Side-chain changes in an antibody Fv directed at a Sphingobium EthD domain-containing protein

A surface that mixes nonpolar side chains with carboxylates and exposed backbone poses two problems at once: a binder must cover the nonpolar groups while replacing the hydrogen bonds that their polar neighbours lose to water. The site studied here, on the EthD domain-containing protein of Sphingobium sp. SA916, was of this kind.

Target sequence: MYVSLAFLKRNPNLTQQEFMDYWINVHAPMCRRILQPFGCRRYTATFPVASSAQATEGLGLDAVVQLAFDTKEQMEEALASPDFGVEERRKSSAHVFDLTAMRDMVGREHDALL

Starting Fv: VH: DVQLQESGPGLVKPSQSLSLTCSVTGYSSSKGGGWNWIRQFPGNKLEWMGYILKSGNIHYNPSLKNRVSITRDTSKNQFFLKLNSVTAEDTARYYCTRGHRILDYWGQGTLVTVSA VL: DIVMTQSQKFMSTSVGDRVSITCKASQNVFSFFAWYQQKPGQSPKLLIYSASNRQTGVPDRFTGSGSGTDFTLTINNMKSEDLADYFCQQGFFLPWTFGAGTKLELK

The predicted pose of the binder on its target:
């Protein structure tokens, strides 16, 4: 599969729990509908567990968000969509994330199969 | 300056398949667009039937109960509608359109009548 | 499926009037919303996209407003050429759905 990874820090005005709740209940439900027309197969967030992710100096992240697609063309079409620039999504992103700390990567996922 | 033109048989017998072609001419943005089929019933009700995106990704209206297929021939700048097992309820004016979520270019439409 | 309700099937109006056509979505569609004009014997024509943006070539007497579930198309200084059917459409939830239309008629 082809994947897009976003490496995210929460908006400093939010606690970790407020960040997770907003992403799960407000941000993701909207973005899922933006992604659905493009054949997105997975839309997931990975949040730190047990100890704070901020305890790891080089990886002080609050989430990694993954989008997965069957083809590179589907991924590129989705990521290029102006739908992500709509005002409601931009406001939601500014509310939930530290936009100055966002990084991303696109790649190919290899499943080693358990 | 995008122009779309529908073509195909105007009369189809019940239980047969309806097949239409959309020919696209003129300047077209290749980014983020899709190619849709819309139908308008007697009484003016509009129904989105489905689309094919530039990537080849397809969605159909579930109301068509898997009777519909949309394909394309990019070398001829054409895309196609096939609707299987038609009944008189499929009598409508069929439009091909361009757009993603919002339909900015429409063909003239072609009337298809399903009658014995 | 998202139901788009245009409660006014017909509206009587006069040239020069200000006319407002309403549409209600059964769920929040944000601003993924459009208005179309269809004159007799013609295909629908996009007027307004993203709830409030005029398509190229649409006169500025047409304005769109609203977001979420409640949307309005306003025609200022209505002209005889504006007599048509008007359809709303949401583009947020698949499948894309249309309102039943509102026909503008002369008084």
């Amino acid at each position: 599969m082809y994947v897009s990874l976003a490496f995210l820090k929460r908006n400093p005005n939010l606690t970790q729990q407020e960040f997770m709740d907003y992403w799960i209940n407000v941000h993701a439900p909207m973005c899922r509908r933006i992604l659905q027309p493009f054949g997105c197969r997975r839309y997931t967030a990975t949040f730190p567990v047990a100890s704070s992710a901020q305890a790891t100096e080089g990886l002080g992240l609050d989430a990694v968000v993954q989008l997965a697609f069957d083809t590179k063309e589907q991924m590129e079409e989705a990521l290029a969509s102006p739908d992500f620039g709509v005002e409601e999504r931009r406001k939601s992103s500014a509310h939930v994330f530290d936009l100055t700390a966002m990084r991303d990567m696109v790649g190919r996922e290899h499943d080693a199969l358990l | 300056d995008v122009q779309l033109q529908e073509s195909g048989p105007g009369l189809v017998k019940p239980s047969q398949s309806l097949s239409l072609t959309c020919s696209v001419t003129g300047y077209s943005s290749s980014k983020g667009g899709g190619w849709n089929w819309i139908r308008q019933f007697p009484g003016n009700k509009l129904e989105w039937m489905g689309y094919i995106l530039k990537s080849g990704n397809i969605h159909y209206n579930p109301s068509l109960k898997n009777r519909v297929s949309i394909t394309r021939d990019t070398s001829k700048n054409q895309f196609f509608l096939k609707l299987n097992s038609v009944t008189a309820e499929d009598t409508a004016r069929y439009y091909c359109t361009r757009g993603h979520r919002i339909l900015d270019y429409w063909g003239q439409g072609t009337l298809v009548t399903v009658s014995a | 499926d998202i139901v788009m309700t245009q409660s006014q099937k017909f509206m009587s109006t006069s040239v020069g009037d200000r006319v407002s056509i309403t549409c209600k979505a059964s769920q929040n569609v944000f601003s993924f919303f459009a208005w179309y004009q269809q004159k007799p014997g013609q295909s629908p024509k996009l007027l307004i996209y993203s709830a409030s943006n005029r398509q190229t070539g649409v006169p500025d007497r047409f304005t769109g407003s609203g977001s979420g579930t409640d949307f309005t198309l306003t025609i200022n200084n209505m002209k005889s050429e504006d007599l048509a059917d008007y359809f709303c459409q949401q583009g947020f939830f698949l499948p894309w759905t249309f309102g039943a239309g509102t026909k503008l008629e002369l008084k």

Residues were numbered sequentially along each chain, not by an antibody scheme. Binder residues are marked VH or VL, and unmarked residues belong to the target. The site combined a loop bearing Pro37 and Phe38 with helical residues, including Met30, Arg33, Ile34, Gln74 and the acidic Glu73, Glu77, Asp83 and Glu88.

All structures and binding effects were computed, and none was measured. Each round changed the parent, meaning the best design so far, and changes were carried forward only where stated.

1. VL p.Trp96Val replaced a CDR-L3 indole that lay against Pro37. The binder bearing this change was predicted to engage the target less tightly than the parent did. The valine made no lasting contact, VH Tyr51 lost both its packing and its hydrogen bond to Pro37, and VH His59 switched its hydrogen bond from the backbone of Gln36 to that of Pro37. The large ring probably both covered the proline and supported neighbouring VH side chains.

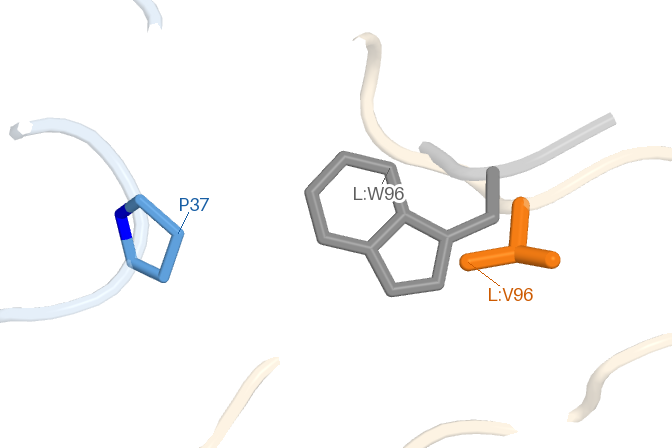
VL p.Trp96Val beside Pro37, with the old side chain in gray, the new one in orange and the target residue in blue. Each close-up shows one of several predicted models, with close polar atoms joined by dashes; only those that persist from model to model count as bonds in the text.

2. VH p.Leu53Tyr/VL p.Phe32Ile altered a CDR-H2 leucine touching Phe38 and Glu77 and a CDR-L1 ring touching Asp83 and Val86. Grafting the pair onto the parent greatly loosened its predicted grip. No reliable bound arrangement emerged, so contacts could not explain the loss, and this round alone implicated neither change individually.

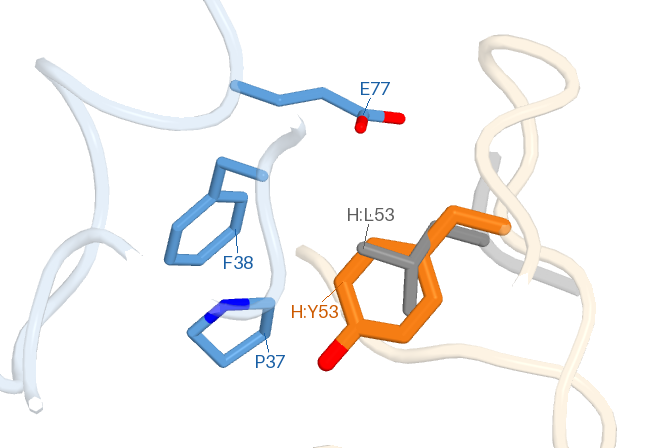
VH p.Leu53Tyr with Pro37, Phe38 and Glu77.

3. VH p.Leu53Lys put a flexible cation in place of the leucine next to Phe38 and Glu77. The computed effect on affinity was strongly detrimental, and the variant could not be placed on the target with confidence. Despite the nearby carboxylate, this position probably needed nonpolar bulk against Phe38 more than a complementary charge.

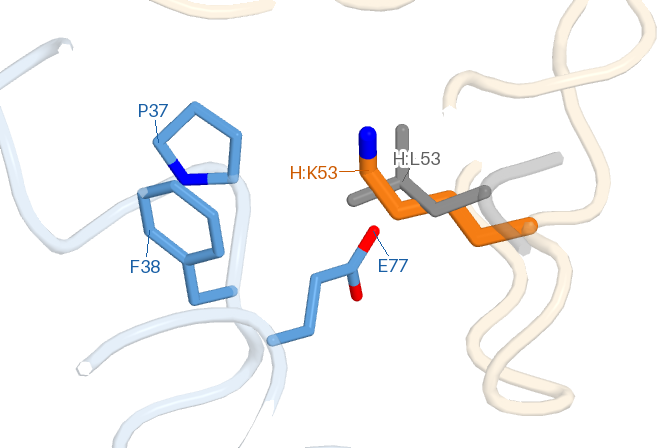
VH p.Leu53Lys near Pro37, Phe38 and Glu77.

4. VH p.Tyr51Arg/VH p.Ser55His changed two CDR-H2 residues. The tyrosine had rested on Pro37 and hydrogen-bonded to its backbone, while the serine had fitted against Glu73, Gln74 and Glu77, bonding to Glu77 through both backbone and hydroxyl. The variant's modelled binding fell far short of the parent's. Its position was uncertain, but loss of the ring or crowding at the serine site could have been responsible.

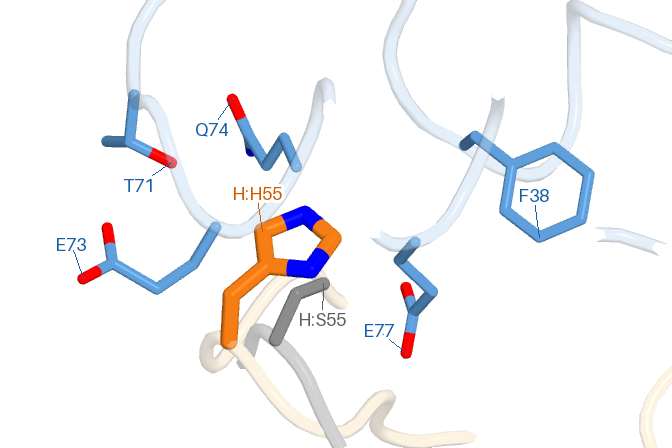
VH p.Ser55His laid onto the parent's pose, near Glu73, Gln74 and Glu77.

5. VH p.Asn57Thr replaced a CDR-H2 amide that hydrogen-bonded to the Pro37 backbone. Predicted binding improved, and the variant became the parent. The threonine gave up that bond but contacted Phe38 and hydrogen-bonded to Gln74. Its methyl and hydroxyl groups apparently suited a position bordered by both an aromatic ring and a polar side chain.

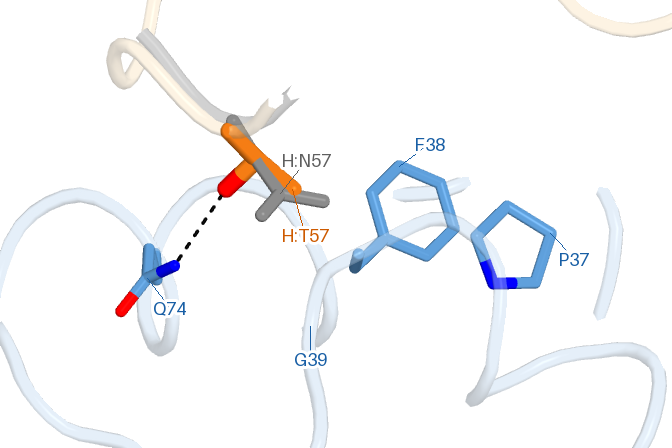
VH p.Asn57Thr with Pro37, Phe38, Gly39 and Gln74.

6. VH p.Leu53Tyr, now alone, replaced the leucine contacting Phe38 and Glu77. In the model, the variant seemed to bind about as strongly as the parent, and it was not retained. The tyrosine kept both partners. VH Arg101 gained contact with Pro37 as VL Leu94 lost it, and VL Ser31 bonded to Glu88. This tolerance pointed to VL p.Phe32Ile as the likelier liability in round 2, although the parents differed.

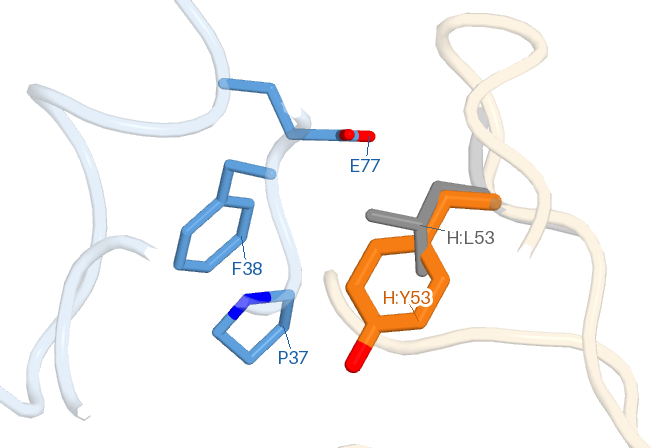
VH p.Leu53Tyr beside Pro37, Phe38 and Glu77.

7. VH p.Tyr51Leu removed the phenol that covered Pro37 and bonded to its backbone. The resulting binder was expected to engage the target far less tightly than the parent. The leucine had no stable partner, VH Thr57 left Phe38, and bonds to the Arg33 and Gln36 backbones disappeared. Other residues gained contacts with Pro37 and Ile34 without compensating. Hydrophobicity alone apparently could not replace the reach and hydroxyl of tyrosine.

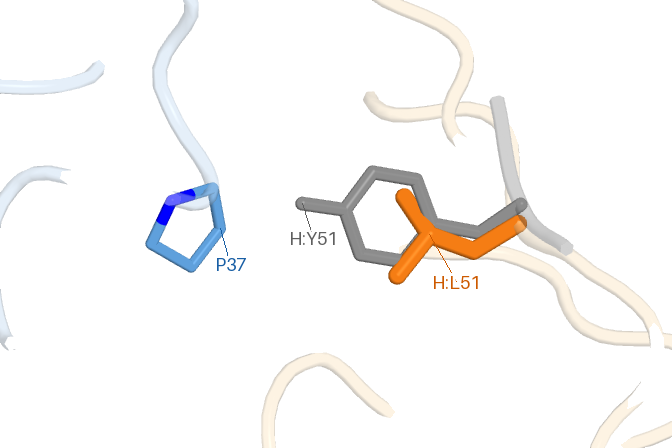
VH p.Tyr51Leu next to Pro37.

8. VH p.Ser55Arg enlarged the small residue that sat against Glu73, Gln74 and Glu77 and hydrogen-bonded to the last. Introducing it into the parent sharply weakened the computed hold on the target, and no dependable complex was obtained. Arginine can pair with glutamate, but a close fit and a short hydrogen-bonding side chain probably mattered more here.

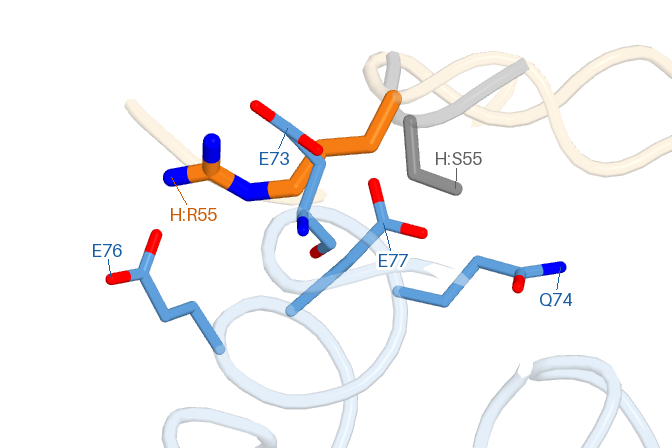
VH p.Ser55Arg laid onto the parent's pose, with Glu73, Gln74, Glu76 and Glu77.

9. VH p.Lys54His/VH p.Ser55Arg/VL p.Phe92Pro/VL p.Leu94Phe spanned CDR-H2 and CDR-L3. Both VH residues had bonded to Glu77, VL Phe92 had touched Met30 and Arg33, and VL Leu94 had touched Pro37. The expected effect on affinity was severely detrimental, with the binding geometry unresolved. The arginine had been damaging alone, so little could be inferred about the other changes.

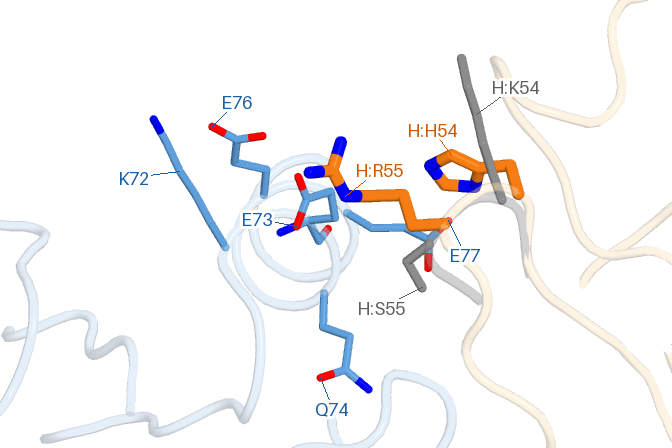
VH p.Lys54His/VH p.Ser55Arg laid onto the parent's pose, near Glu73, Gln74 and Glu77.

10. VH p.Thr57Ile/VH p.Ile102Pro changed the threonine contacting Phe38 and Gln74 and a CDR-H3 residue with no persistent target contact. In predicted binding, the variant greatly underperformed the parent. VH Ile57 touched Phe38, Gly39 and Gln74 without the hydrogen bond, and the proline found no partner. VH Ser55 lost its backbone bond to Glu77 and VH His100 its bond to Asp83, although contacts with Ile34, Pro37 and Glu88 appeared elsewhere. The missing hydroxyl, a proline-constrained loop or both may have been the cause.

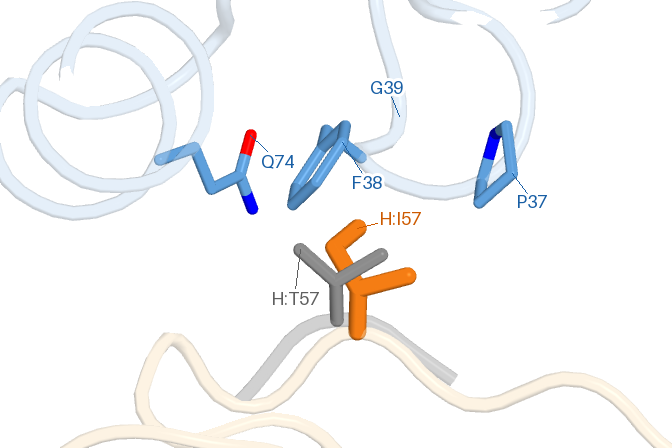
VH p.Thr57Ile with Pro37, Phe38, Gly39 and Gln74.

11. VH p.Leu53Phe/VH p.Lys54Arg/VH p.Thr57Leu/VL p.Trp96Tyr altered CDR-H2 residues that together engaged Phe38, Gln74 and Glu77, along with the indole on Pro37. Modelled binding worsened markedly, and no trustworthy contacts could be assigned. Removing the threonine hydroxyl and shrinking the tryptophan were plausible contributors, given rounds 5 and 1, but neither was isolated.

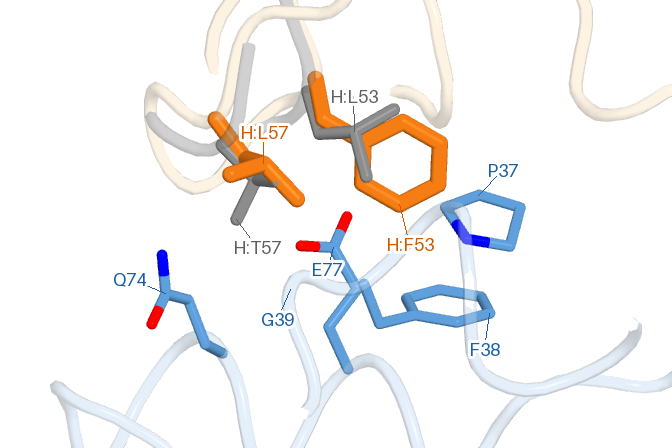
VH p.Leu53Phe/VH p.Thr57Leu near Pro37, Phe38, Gln74 and Glu77.

12. VH p.Tyr51Gln/VH p.His100Asn/VL p.Phe30Asn/VL p.Phe92Gln exchanged rings for amides. The tyrosine had engaged Pro37, and the CDR-H3 histidine Pro37, Phe38 and Asp83. Both phenylalanines had touched Met30, with VL Phe30 also reaching Glu88 and VL Phe92 reaching Arg33. By computation, the variant appeared to bind far less strongly than the parent. It adopted no convincing pose, perhaps because amides could not supply the broad packing surfaces of the rings.

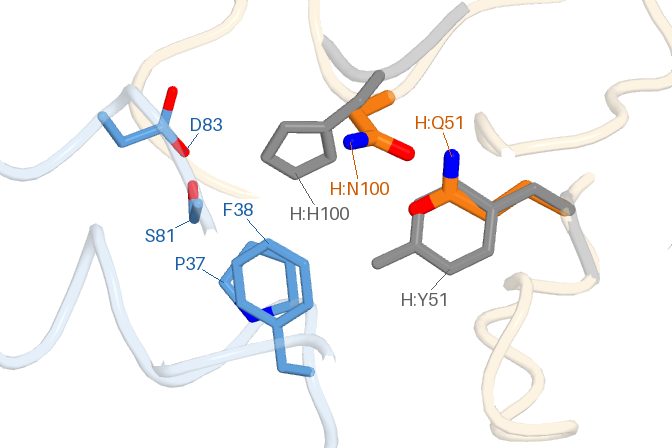
VH p.Tyr51Gln/VH p.His100Asn laid onto the parent's pose, with Pro37, Phe38, Ser81 and Asp83.

13. VH p.Gly32Phe/VH p.His59Asn changed a CDR-H1 glycine lacking steady contact and a CDR-H2 histidine that touched Pro37 and bonded to the Gln36 backbone. The binder bearing both was predicted to engage the target more tightly than the parent, which it replaced. The new ring lay against Phe38, Glu77, Ser81 and Pro82, the asparagine bonded to the Pro37 backbone, and VH His100 lost contact with Pro37. Additional buried surface probably helped, although the two contributions were not separated.

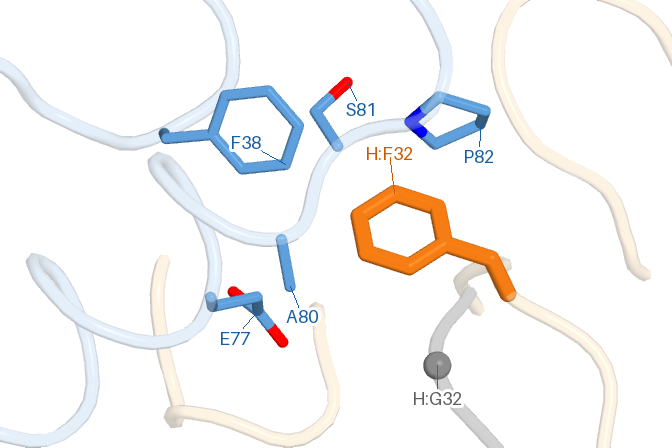
VH p.Gly32Phe with Phe38, Glu77, Ala80, Ser81 and Pro82.

14. VH p.Thr57Asn/VH p.Asn59His restored two starting residues, replacing the threonine on Phe38 and Gln74 and the asparagine bonded to Pro37. Grafting these onto the parent substantially loosened its modelled grip. Both restored residues resumed their original contacts, VH His100 regained Pro37, and VH Ser55 lost its packing against Glu77. VH Phe32 thus did not sustain the parent's predicted affinity by itself, and round 5 suggested that losing the threonine contributed.

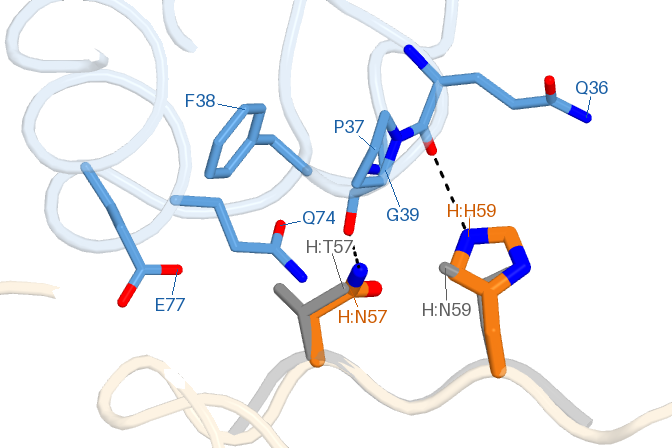
VH p.Thr57Asn/VH p.Asn59His near Gln36, Pro37, Phe38 and Gln74.

15. VH p.Lys54Tyr/VH p.Ser55Ile/VH p.Arg101Tyr/VL p.Phe92Tyr changed both residues bonded to Glu77, the ring on Met30 and Arg33, and a CDR-H3 arginine. That arginine had formed a salt bridge with Asp83 and bonded to the Arg33 and Ile34 backbones. The predicted effect on affinity was highly detrimental, and the interface could not be defined. Bulk at VH position 55 was again a possible cause, though not the only one.

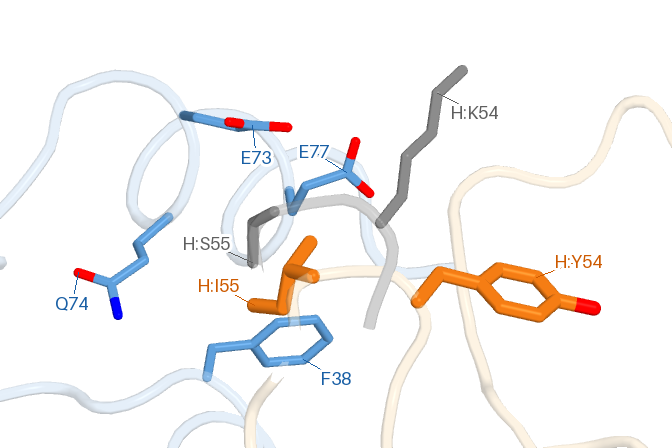
VH p.Lys54Tyr/VH p.Ser55Ile with Phe38, Glu73, Gln74 and Glu77.

16. VH p.Leu53Tyr/VH p.Arg101Asn/VH p.Leu103Phe/VL p.Phe30Ile replaced the leucine on Phe38 and Glu77, the arginine paired with Asp83, a CDR-H3 leucine without stable contact, and the CDR-L1 ring on Met30 and Glu88. The variant outperformed the parent in computed binding and was retained. VH Tyr53 and VL Ile30 kept their predecessors' partners, and VH Phe103 made no steady contact. VH Asn101 hydrogen-bonded to Asp83, giving up the salt bridge and backbone bonds. VH His100 regained Pro37 and VL Phe32 reached Ile34, while VH Asn59 lost its bond to Pro37. Better neighbouring packing may have outweighed the lost polar contacts, but no single change could be credited.

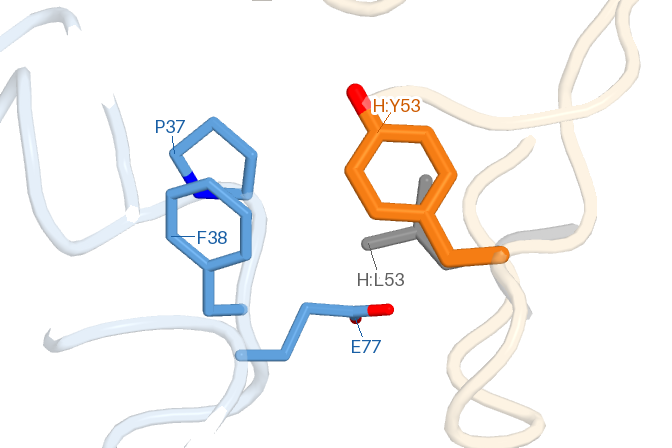
VH p.Leu53Tyr shown with Pro37, Phe38 and Glu77.

The round 16 variant was the best overall, with a confidently modelled interface and far better predicted binding than the starting Fv. It carried VH p.Gly32Phe/VH p.Leu53Tyr/VH p.Asn57Thr/VH p.His59Asn/VH p.Arg101Asn/VH p.Leu103Phe/VL p.Phe30Ile.

Final Fv: VH: DVQLQESGPGLVKPSQSLSLTCSVTGYSSSKFGGWNWIRQFPGNKLEWMGYIYKSGTINYNPSLKNRVSITRDTSKNQFFLKLNSVTAEDTARYYCTRGHNIFDYWGQGTLVTVSA VL: DIVMTQSQKFMSTSVGDRVSITCKASQNVISFFAWYQQKPGQSPKLLIYSASNRQTGVPDRFTGSGSGTDFTLTINNMKSEDLADYFCQQGFFLPWTFGAGTKLELK

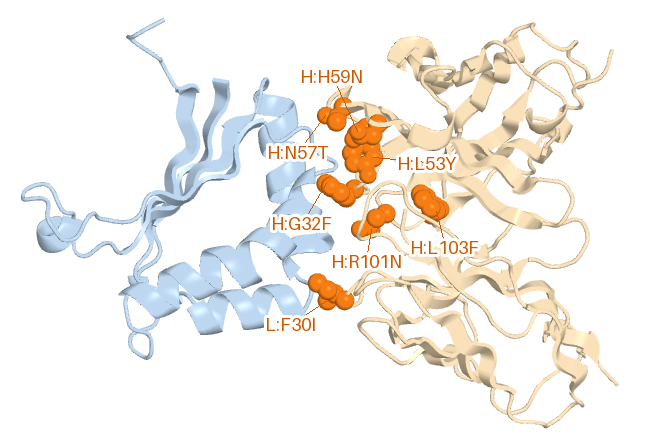
The whole final complex, with the target in pale blue, the binder in pale orange and side chains that differ from the start as orange spheres.

Overall, the predictions favored enclosing Pro37 and Phe38 with large, mostly aromatic side chains. VH Tyr51 and VL Trp96 on Pro37 were each supported by a single-change variant. Beside Phe38, VH position 53 accepted leucine or tyrosine, and VH Phe32, introduced together with VH Asn59, extended coverage to Ala80, Ser81 and Pro82. Nonpolar residues at VL positions 30, 32 and 92 covered the flank formed by Met30, Ile34 and Val86, although none was changed alone.

At the polar edges, the predictions favored compact hydrogen-bonding residues: VH Ser55 for Glu77, VH Thr57 for Gln74, and VH His100 with VH Asn101 for Asp83, where a salt bridge appeared dispensable in the final combination. They disfavored shrinking the rings on Pro37, enlarging VH Ser55, and adding long cationic side chains at VH positions 53 or 55 merely because glutamates lay nearby.